# Editing a minibinder against a DUF1330 protein

The target is a DUF1330 domain-containing protein.

Target sequence: MKAYAVAFVRKCELNTEIVEYLQRIDATMDPFEGRFVAHGGGAENVEGEAAMDVIVIEFPSREQLRGWWNSPEYQQIKPLRTNNMDADILFVDGVPAGYRGADSLKH

Starting binder sequence: QQEDASFEELLKLLQRRIRRYPNNEKALRYYYRSILKAEKQNPNSDPKVKKLIKKAKRLAKRKQRRFQQQ

A model of the two together, with the target as the first chain:
């Protein structure tokens, strides 16, 4: 079951550290089959509290997502992001293939 | 010179993010602050970087005016 790392960005300063982070992050994600689903595409605030941006990264499983997050390679570049970004980050599991909204009413 | 290339990439990234702006005033405010900080940290006389800064500032101000007209 796929898993997602989701960041709700409150503040972010784009600087040369962020540029370096972007240049290096793909190599940290590739061993874990991570891929961007949403990144810098211009989040629109339509209801509720405004976010500066929303970033979504998809992994094939929660285990691969956590493997990436805890990997030495990602941890080495993480400060380039965290020095310059204030965000709430969470991990969430996807749903099974064929899932429909009414399925949430079933047990 | 590698530092100039990094600042060029930063300013191009900022321009791309501002152009994609979809009515997010908060994002636009932080991108504009990023331009101003980049300018302050790179006060050199490199005409190419100065031109990119001016272009980014004009784009951000144009988008701010459009947002205020909503």

All structures and binding changes here are computed predictions, not laboratory measurements.

## The helices facing target L14 and M52

Is the binder edit set F7->L + L14->F + Y31->H an upgrade over the starting sequence? No, it is predicted to be a large downgrade. Originally, binder L14 and Y31 both rest against target L14, Y31 also meets target M52, and F7 grazes target T16. The edited binder cannot be placed reliably, so its contacts cannot tell us which edit matters.

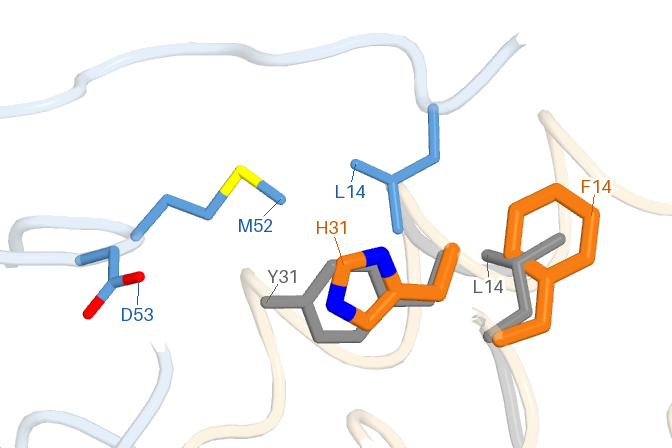
Binder Y31->H and L14->F near target L14, M52 and D53, with old side chains gray, new ones orange and target residues blue. Throughout, dashed lines are the polar contacts of just the one model drawn; the text counts only contacts that most of the models share.

Up, down or flat: where does binding go after K26->L + Q41->E + Q68->A? Up, in the prediction. Binder K26 only brushes the target, whereas leucine settles against target A50, A51 and M52, and binder S6 now meets target T16. Positions 41 and 68 make no lasting contact, so matching leucine to a nonpolar patch is the likeliest explanation. All three edits carry forward into the parent sequence, on which new designs are built.

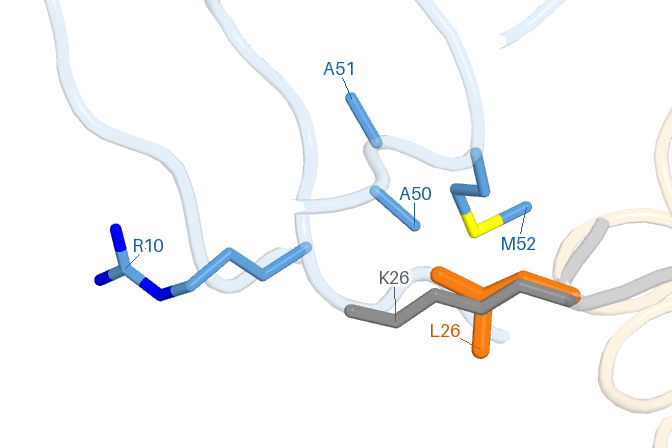
Binder K26->L beside target R10, A50, A51 and M52.

Does the L13->A + Y21->F design bind more tightly or more loosely than the parent sequence? More loosely, as modelled. In binder helix 1, alanine at 13 scarcely reaches target L14, which leucine covered. Removing the Y21 hydroxyl costs a hydrogen bond to target D53, and the ring's contact with target G40, G41 and G42 shrinks to G42. Either loss could contribute.

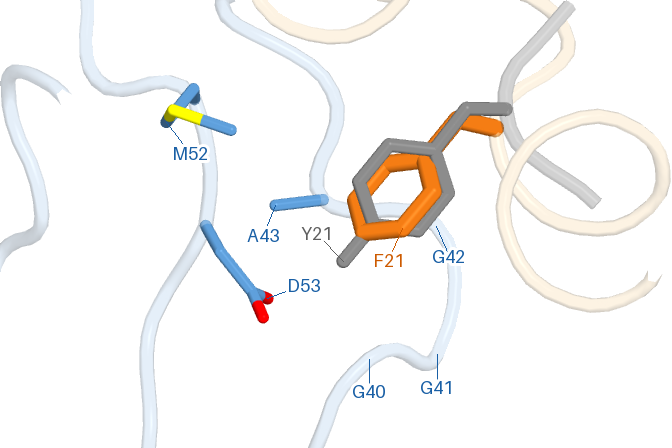
Binder Y21->F beside target G40, G41, G42 and D53.

Is binding worse or better with F7->L + Y30->R + Y31->N? It is predicted to be far worse. In binder helix 2, R30 keeps tyrosine's contacts with target K11 and M52 but brings a positive charge close to that lysine. Binder N31 nearly loses target L14 and M52, as L7 does target T16. Repulsion and poorer nonpolar coverage plausibly add up.

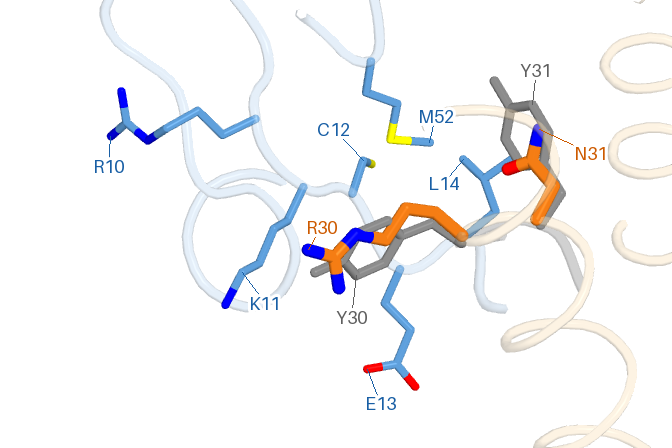
Binder Y30->R and Y31->N beside target K11, L14 and M52.

## The rim of the interface

Say we put S6->N + E9->K + Y21->F into the binder: gain, loss or no real change? No real change is predicted. Binder N6 trades contact with target T16 for V19 and a hydrogen bond to Q23, while K9 still touches target V19. Binder F21 loses the bond to target D53 but stays against the glycines, so that bond may be dispensable or compensated here. The parent sequence stays.

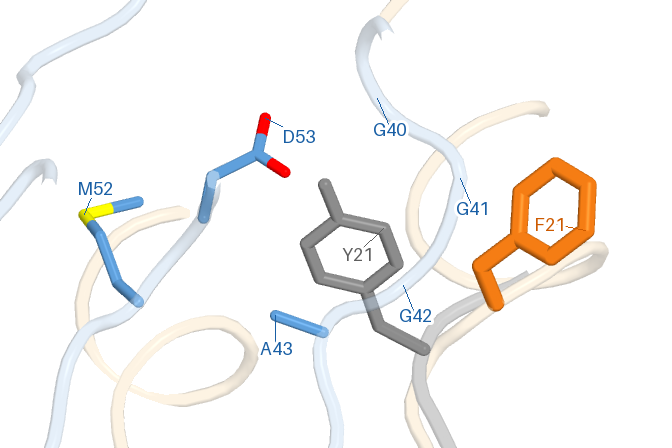
Binder Y21->F with target G40 through A43, M52 and D53.

Does the N23->E + K37->V design bind more tightly than the parent sequence? No, predicted binding is essentially unchanged. Binder loop position 23 lies against target E44 before and after. Valine at 37 gives up a salt bridge to target E13, which suggests that this pairing is not essential. Neither edit is kept.

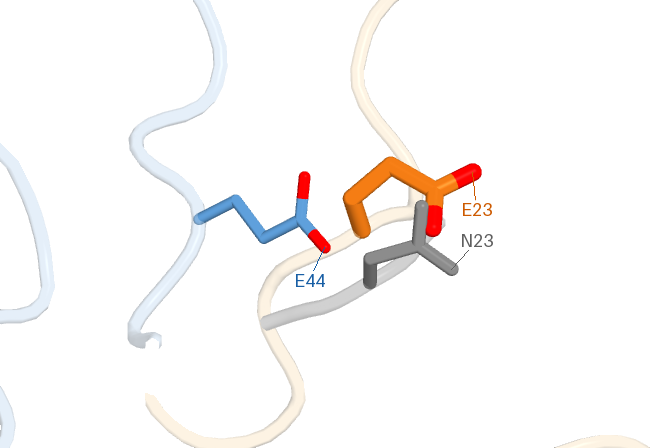
Binder N23->E beside target E44.

## Around the nonpolar center

Is L14->Q + K37->E an upgrade? No, the prediction is a steep downgrade, with no dependable placement of the binder. A polar amide replaces the leucine that met target L14, and an acid replaces the lysine paired with target E13. Lost hydrophobic contact and charge repulsion are both reasonable suspects.

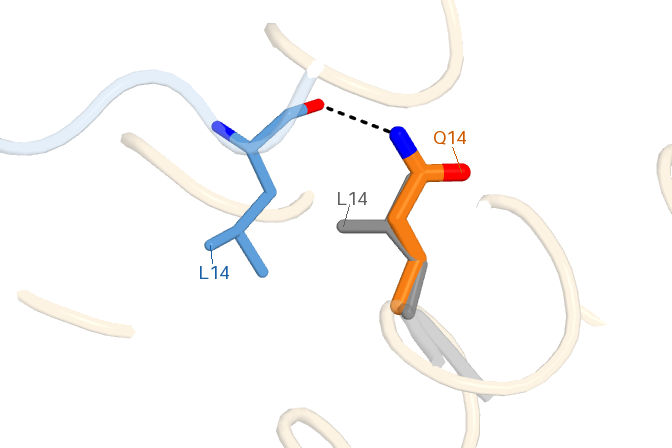
Binder L14->Q opposite target L14.

Does binding go up, go down or stay flat after L14->N + A27->S + K37->E? Sharply down, by the computation. In the parent sequence these positions meet target L14, M52 and E13, respectively. No trustworthy complex emerges to inspect, but making two nonpolar residues polar while reversing a charge probably suits this surface poorly.

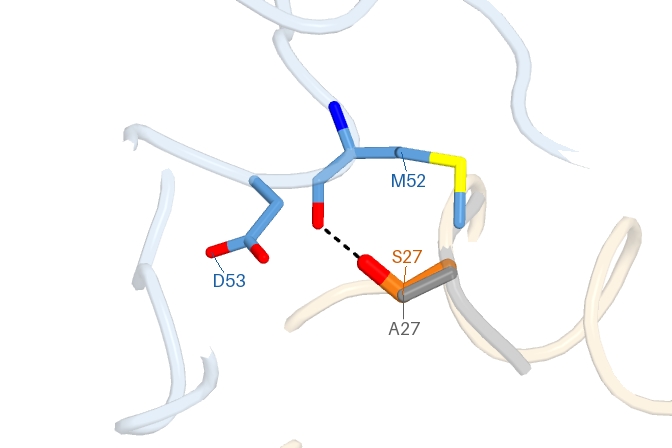
Binder A27->S beside target M52 and D53.

Would E9->R + L10->F + L26->I tighten or loosen the binder's hold? It is expected to loosen it greatly. Binder F10 keeps leucine's contacts with target L14 and N15 but loses V19, which R9 now only skims. Binder I26 loses target A51, and contacts from binder F7, A27 and S34 also fall away. Since 10 and 26 remain hydrophobic, shape may matter too.

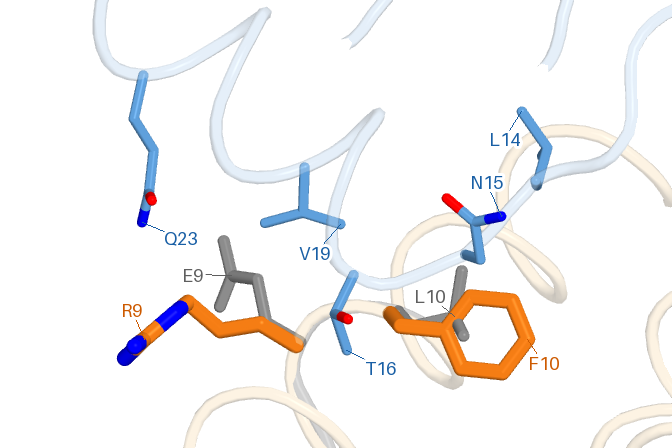
Binder L10->F and E9->R near target L14, N15, V19 and Q23.

Is binding better or worse with L14->A + R33->Y? Much worse, the prediction says. Alanine hardly reaches target L14, and Y33 abandons arginine's salt bridge to target E13. Binder F7 and L10 also let go of target T16 and V19, respectively, so shortening residue 14 may unsettle helix 1.

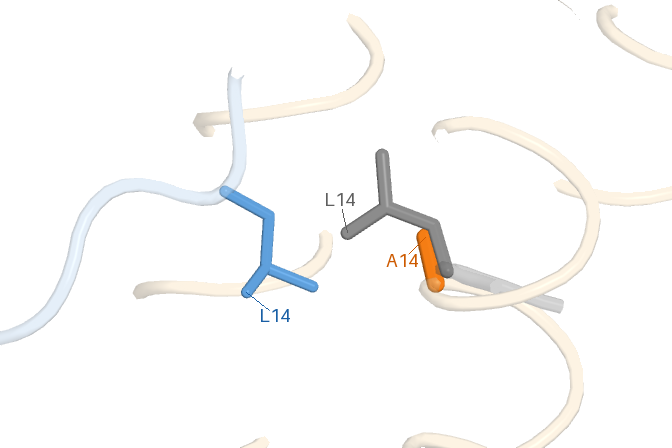
Binder L14->A opposite target L14.

## The target's stretch from G40 to D53

Suppose we make N23->E + A27->V: is that a gain, a loss or neither? A large predicted loss. Valine still touches target M52, but binder E23 leaves target E44, and binder N24 loses its hydrogen bonds to the backbone of target A43 and A51. Because N23->E was tolerated in another pairing, the bulkier valine may be displacing the binder loop.

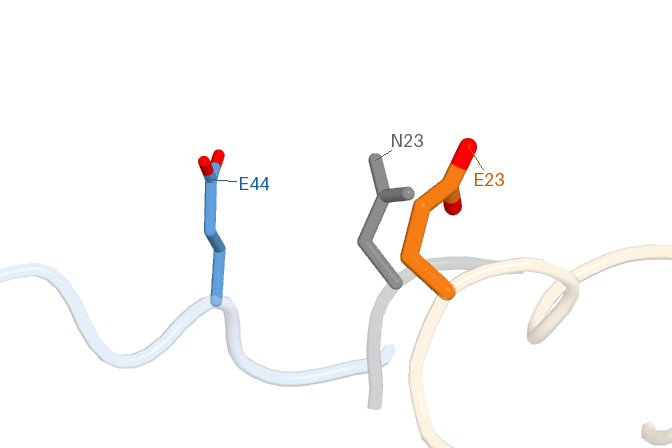
Binder N23->E next to target E44.

Does R17->L + L26->M give tighter binding than the parent sequence? No, modelled binding is weaker. Binder position 17 still meets target G40, and 26 still covers target A50, A51 and M52. Binder E9 slips off target V19, but the contacts otherwise offer little explanation.

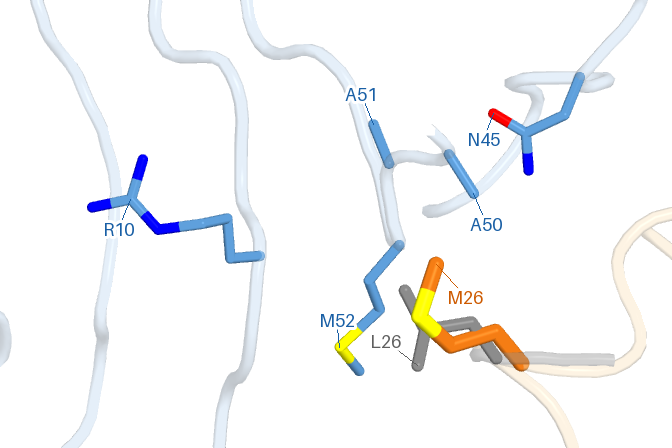
Binder L26->M beside target A50, A51 and M52.

Is E8->A + L26->K + Y31->I a step up from the parent sequence? No, it is a predicted step down. Restoring lysine at 26 exchanges leucine's nonpolar contacts for a hydrogen bond to the backbone of target A50. Binder I31 loses target M52 and only grazes target L14, while position 8 stays off the interface. Thinner nonpolar coverage is a plausible cause, though helix 1 contacts also shift.

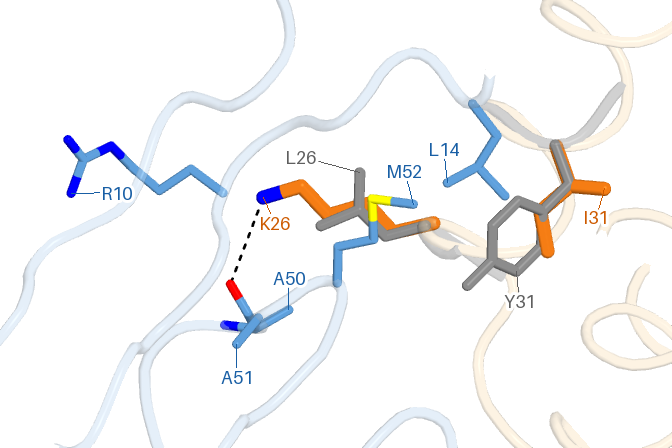
Binder L26->K and Y31->I near target L14, A50, A51 and M52.

Up, down or flat after N24->D + K37->E? Predicted binding is far down, and the binder's position becomes uncertain. In the parent sequence, N24 hydrogen-bonds to the backbone of target A43, A51 and M52. Aspartate lacks asparagine's side-chain donor, and E37 could repel target E13, so either edit may be responsible.

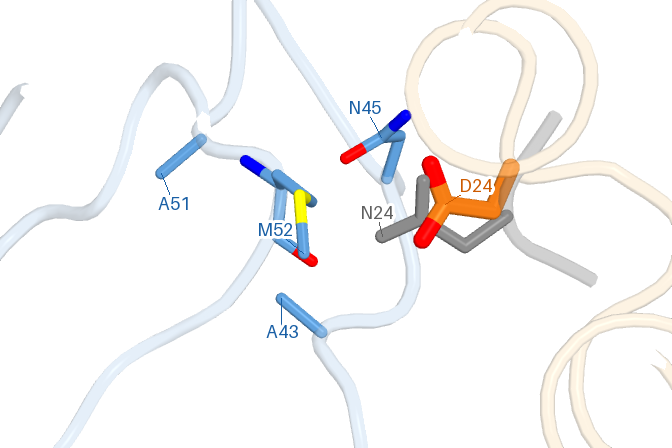
Binder N24->D among target A43, N45, A51 and M52.

## The target's strands and their neighbors

Does the P22->R + Y30->Q design hold the target more tightly or more loosely? More tightly, as computed. Glutamine keeps tyrosine's contacts with target K11 and M52 and adds hydrogen bonds to the backbone of target R10 and C12. An amide can both donate and accept, which probably suits this strand.

Binder R22 has no lasting target contact, yet nearby R17 gains a salt bridge to target D53, and Y21 bonds to the backbone of target G41. Replacing proline may let the loop adjust, so neither edit gets sole credit. Both join the parent sequence.

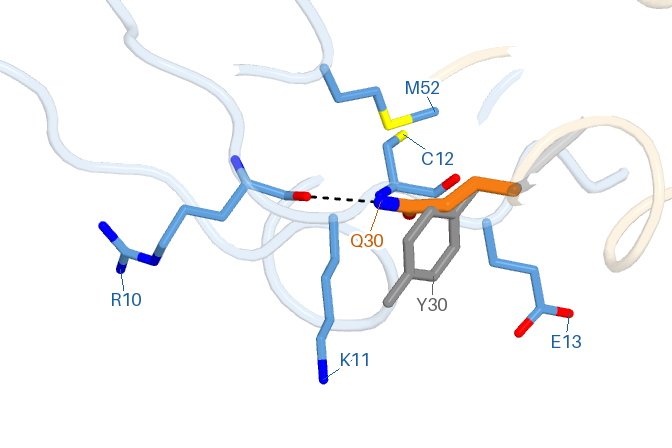
Binder Y30->Q beside target R10, K11, C12 and M52.

Is binding worse or better with Y21->R + Y31->M? It is predicted to be far worse than for the new parent sequence. Binder R21 forms a salt bridge to target D53, but R17 loses its own, and the ring's contacts along the target's glycine loop vanish. Binder M31 keeps target L14 but loses M52. The new charge pair seems a poor substitute for two broad rings.

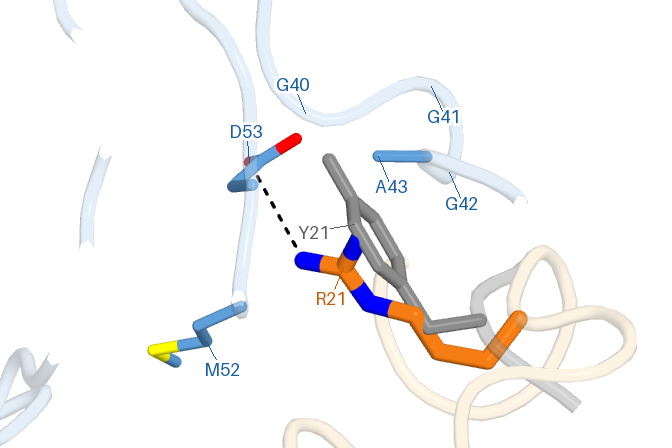
Binder Y21->R beside target G40 through A43 and D53.

Say we introduce R20->F + L26->Y: gain, loss or no real change? A heavy loss is predicted. Binder Y26 keeps leucine's contacts and adds a hydrogen bond to the backbone of target R10. However, binder positions 20 and 21 both lose their bonds to the backbone of target G41. Phenylalanine cannot donate as arginine does, and extra bulk at 26 may shift the fit.

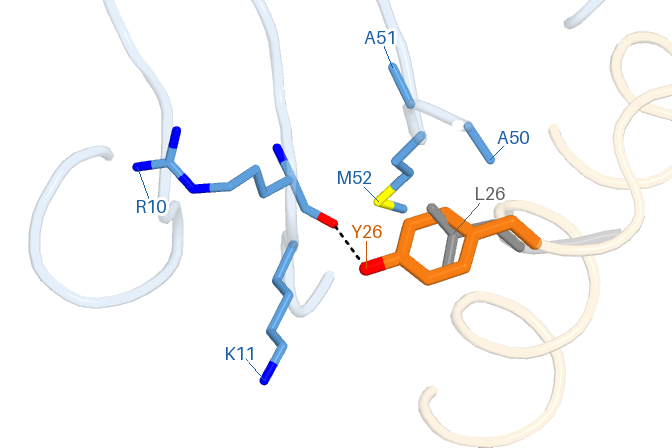
Binder L26->Y beside target R10, A50, A51 and M52.

Does the E9->L + K37->V design bind more tightly than the parent sequence? No, it is expected to bind more weakly. Binder L9 still touches target V19, and V37 touches target E13 without the salt bridge. Farther away, binder R20 and Y21 lose their bonds to target G41. K37->V was tolerated earlier, which points tentatively to E9->L or the combination.

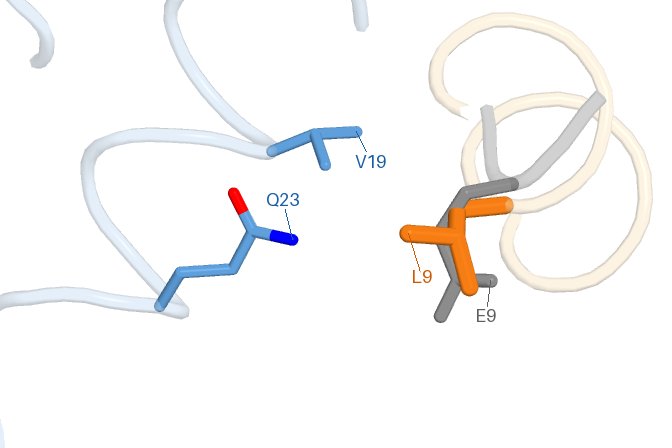
Binder E9->L beside target V19 and Q23.

## The whole interface

The best design carries P22->R + K26->L + Y30->Q + Q41->E + Q68->A. It is predicted to bind far better than the start, with a confidently modelled interface.

Final binder sequence: QQEDASFEELLKLLQRRIRRYRNNELALRQYYRSILKAEKENPNSDPKVKKLIKKAKRLAKRKQRRFAQQ

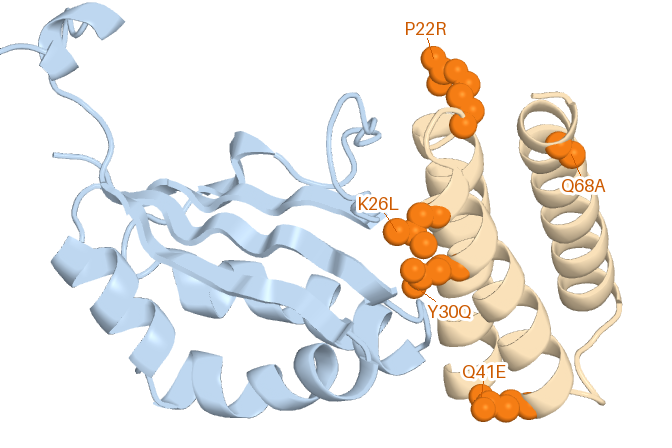
The final complex, with the target pale blue, the binder pale orange and side chains that differ from the start as orange spheres.

The predictions favor a closely fitted nonpolar center: binder leucines 10, 13 and 14 around target L14, tyrosine 31 spanning target L14 and M52, and leucine 26 over target A50 through M52. Around it, they favor side chains that hydrogen-bond to the target's backbone: amides at binder 24 and 30, serine at 34, and arginine 20 and tyrosine 21 along the glycine loop. Binder R17 and K37 pair with target D53 and E13, though the latter bridge appears less important.

Because the edits came in groups, the cautions are inferences. The predictions argue against replacing binder L14 or Y31, enlarging L10 or A27, putting a positive charge at 30 beside target K11, or placing acids at binder 24 and 37.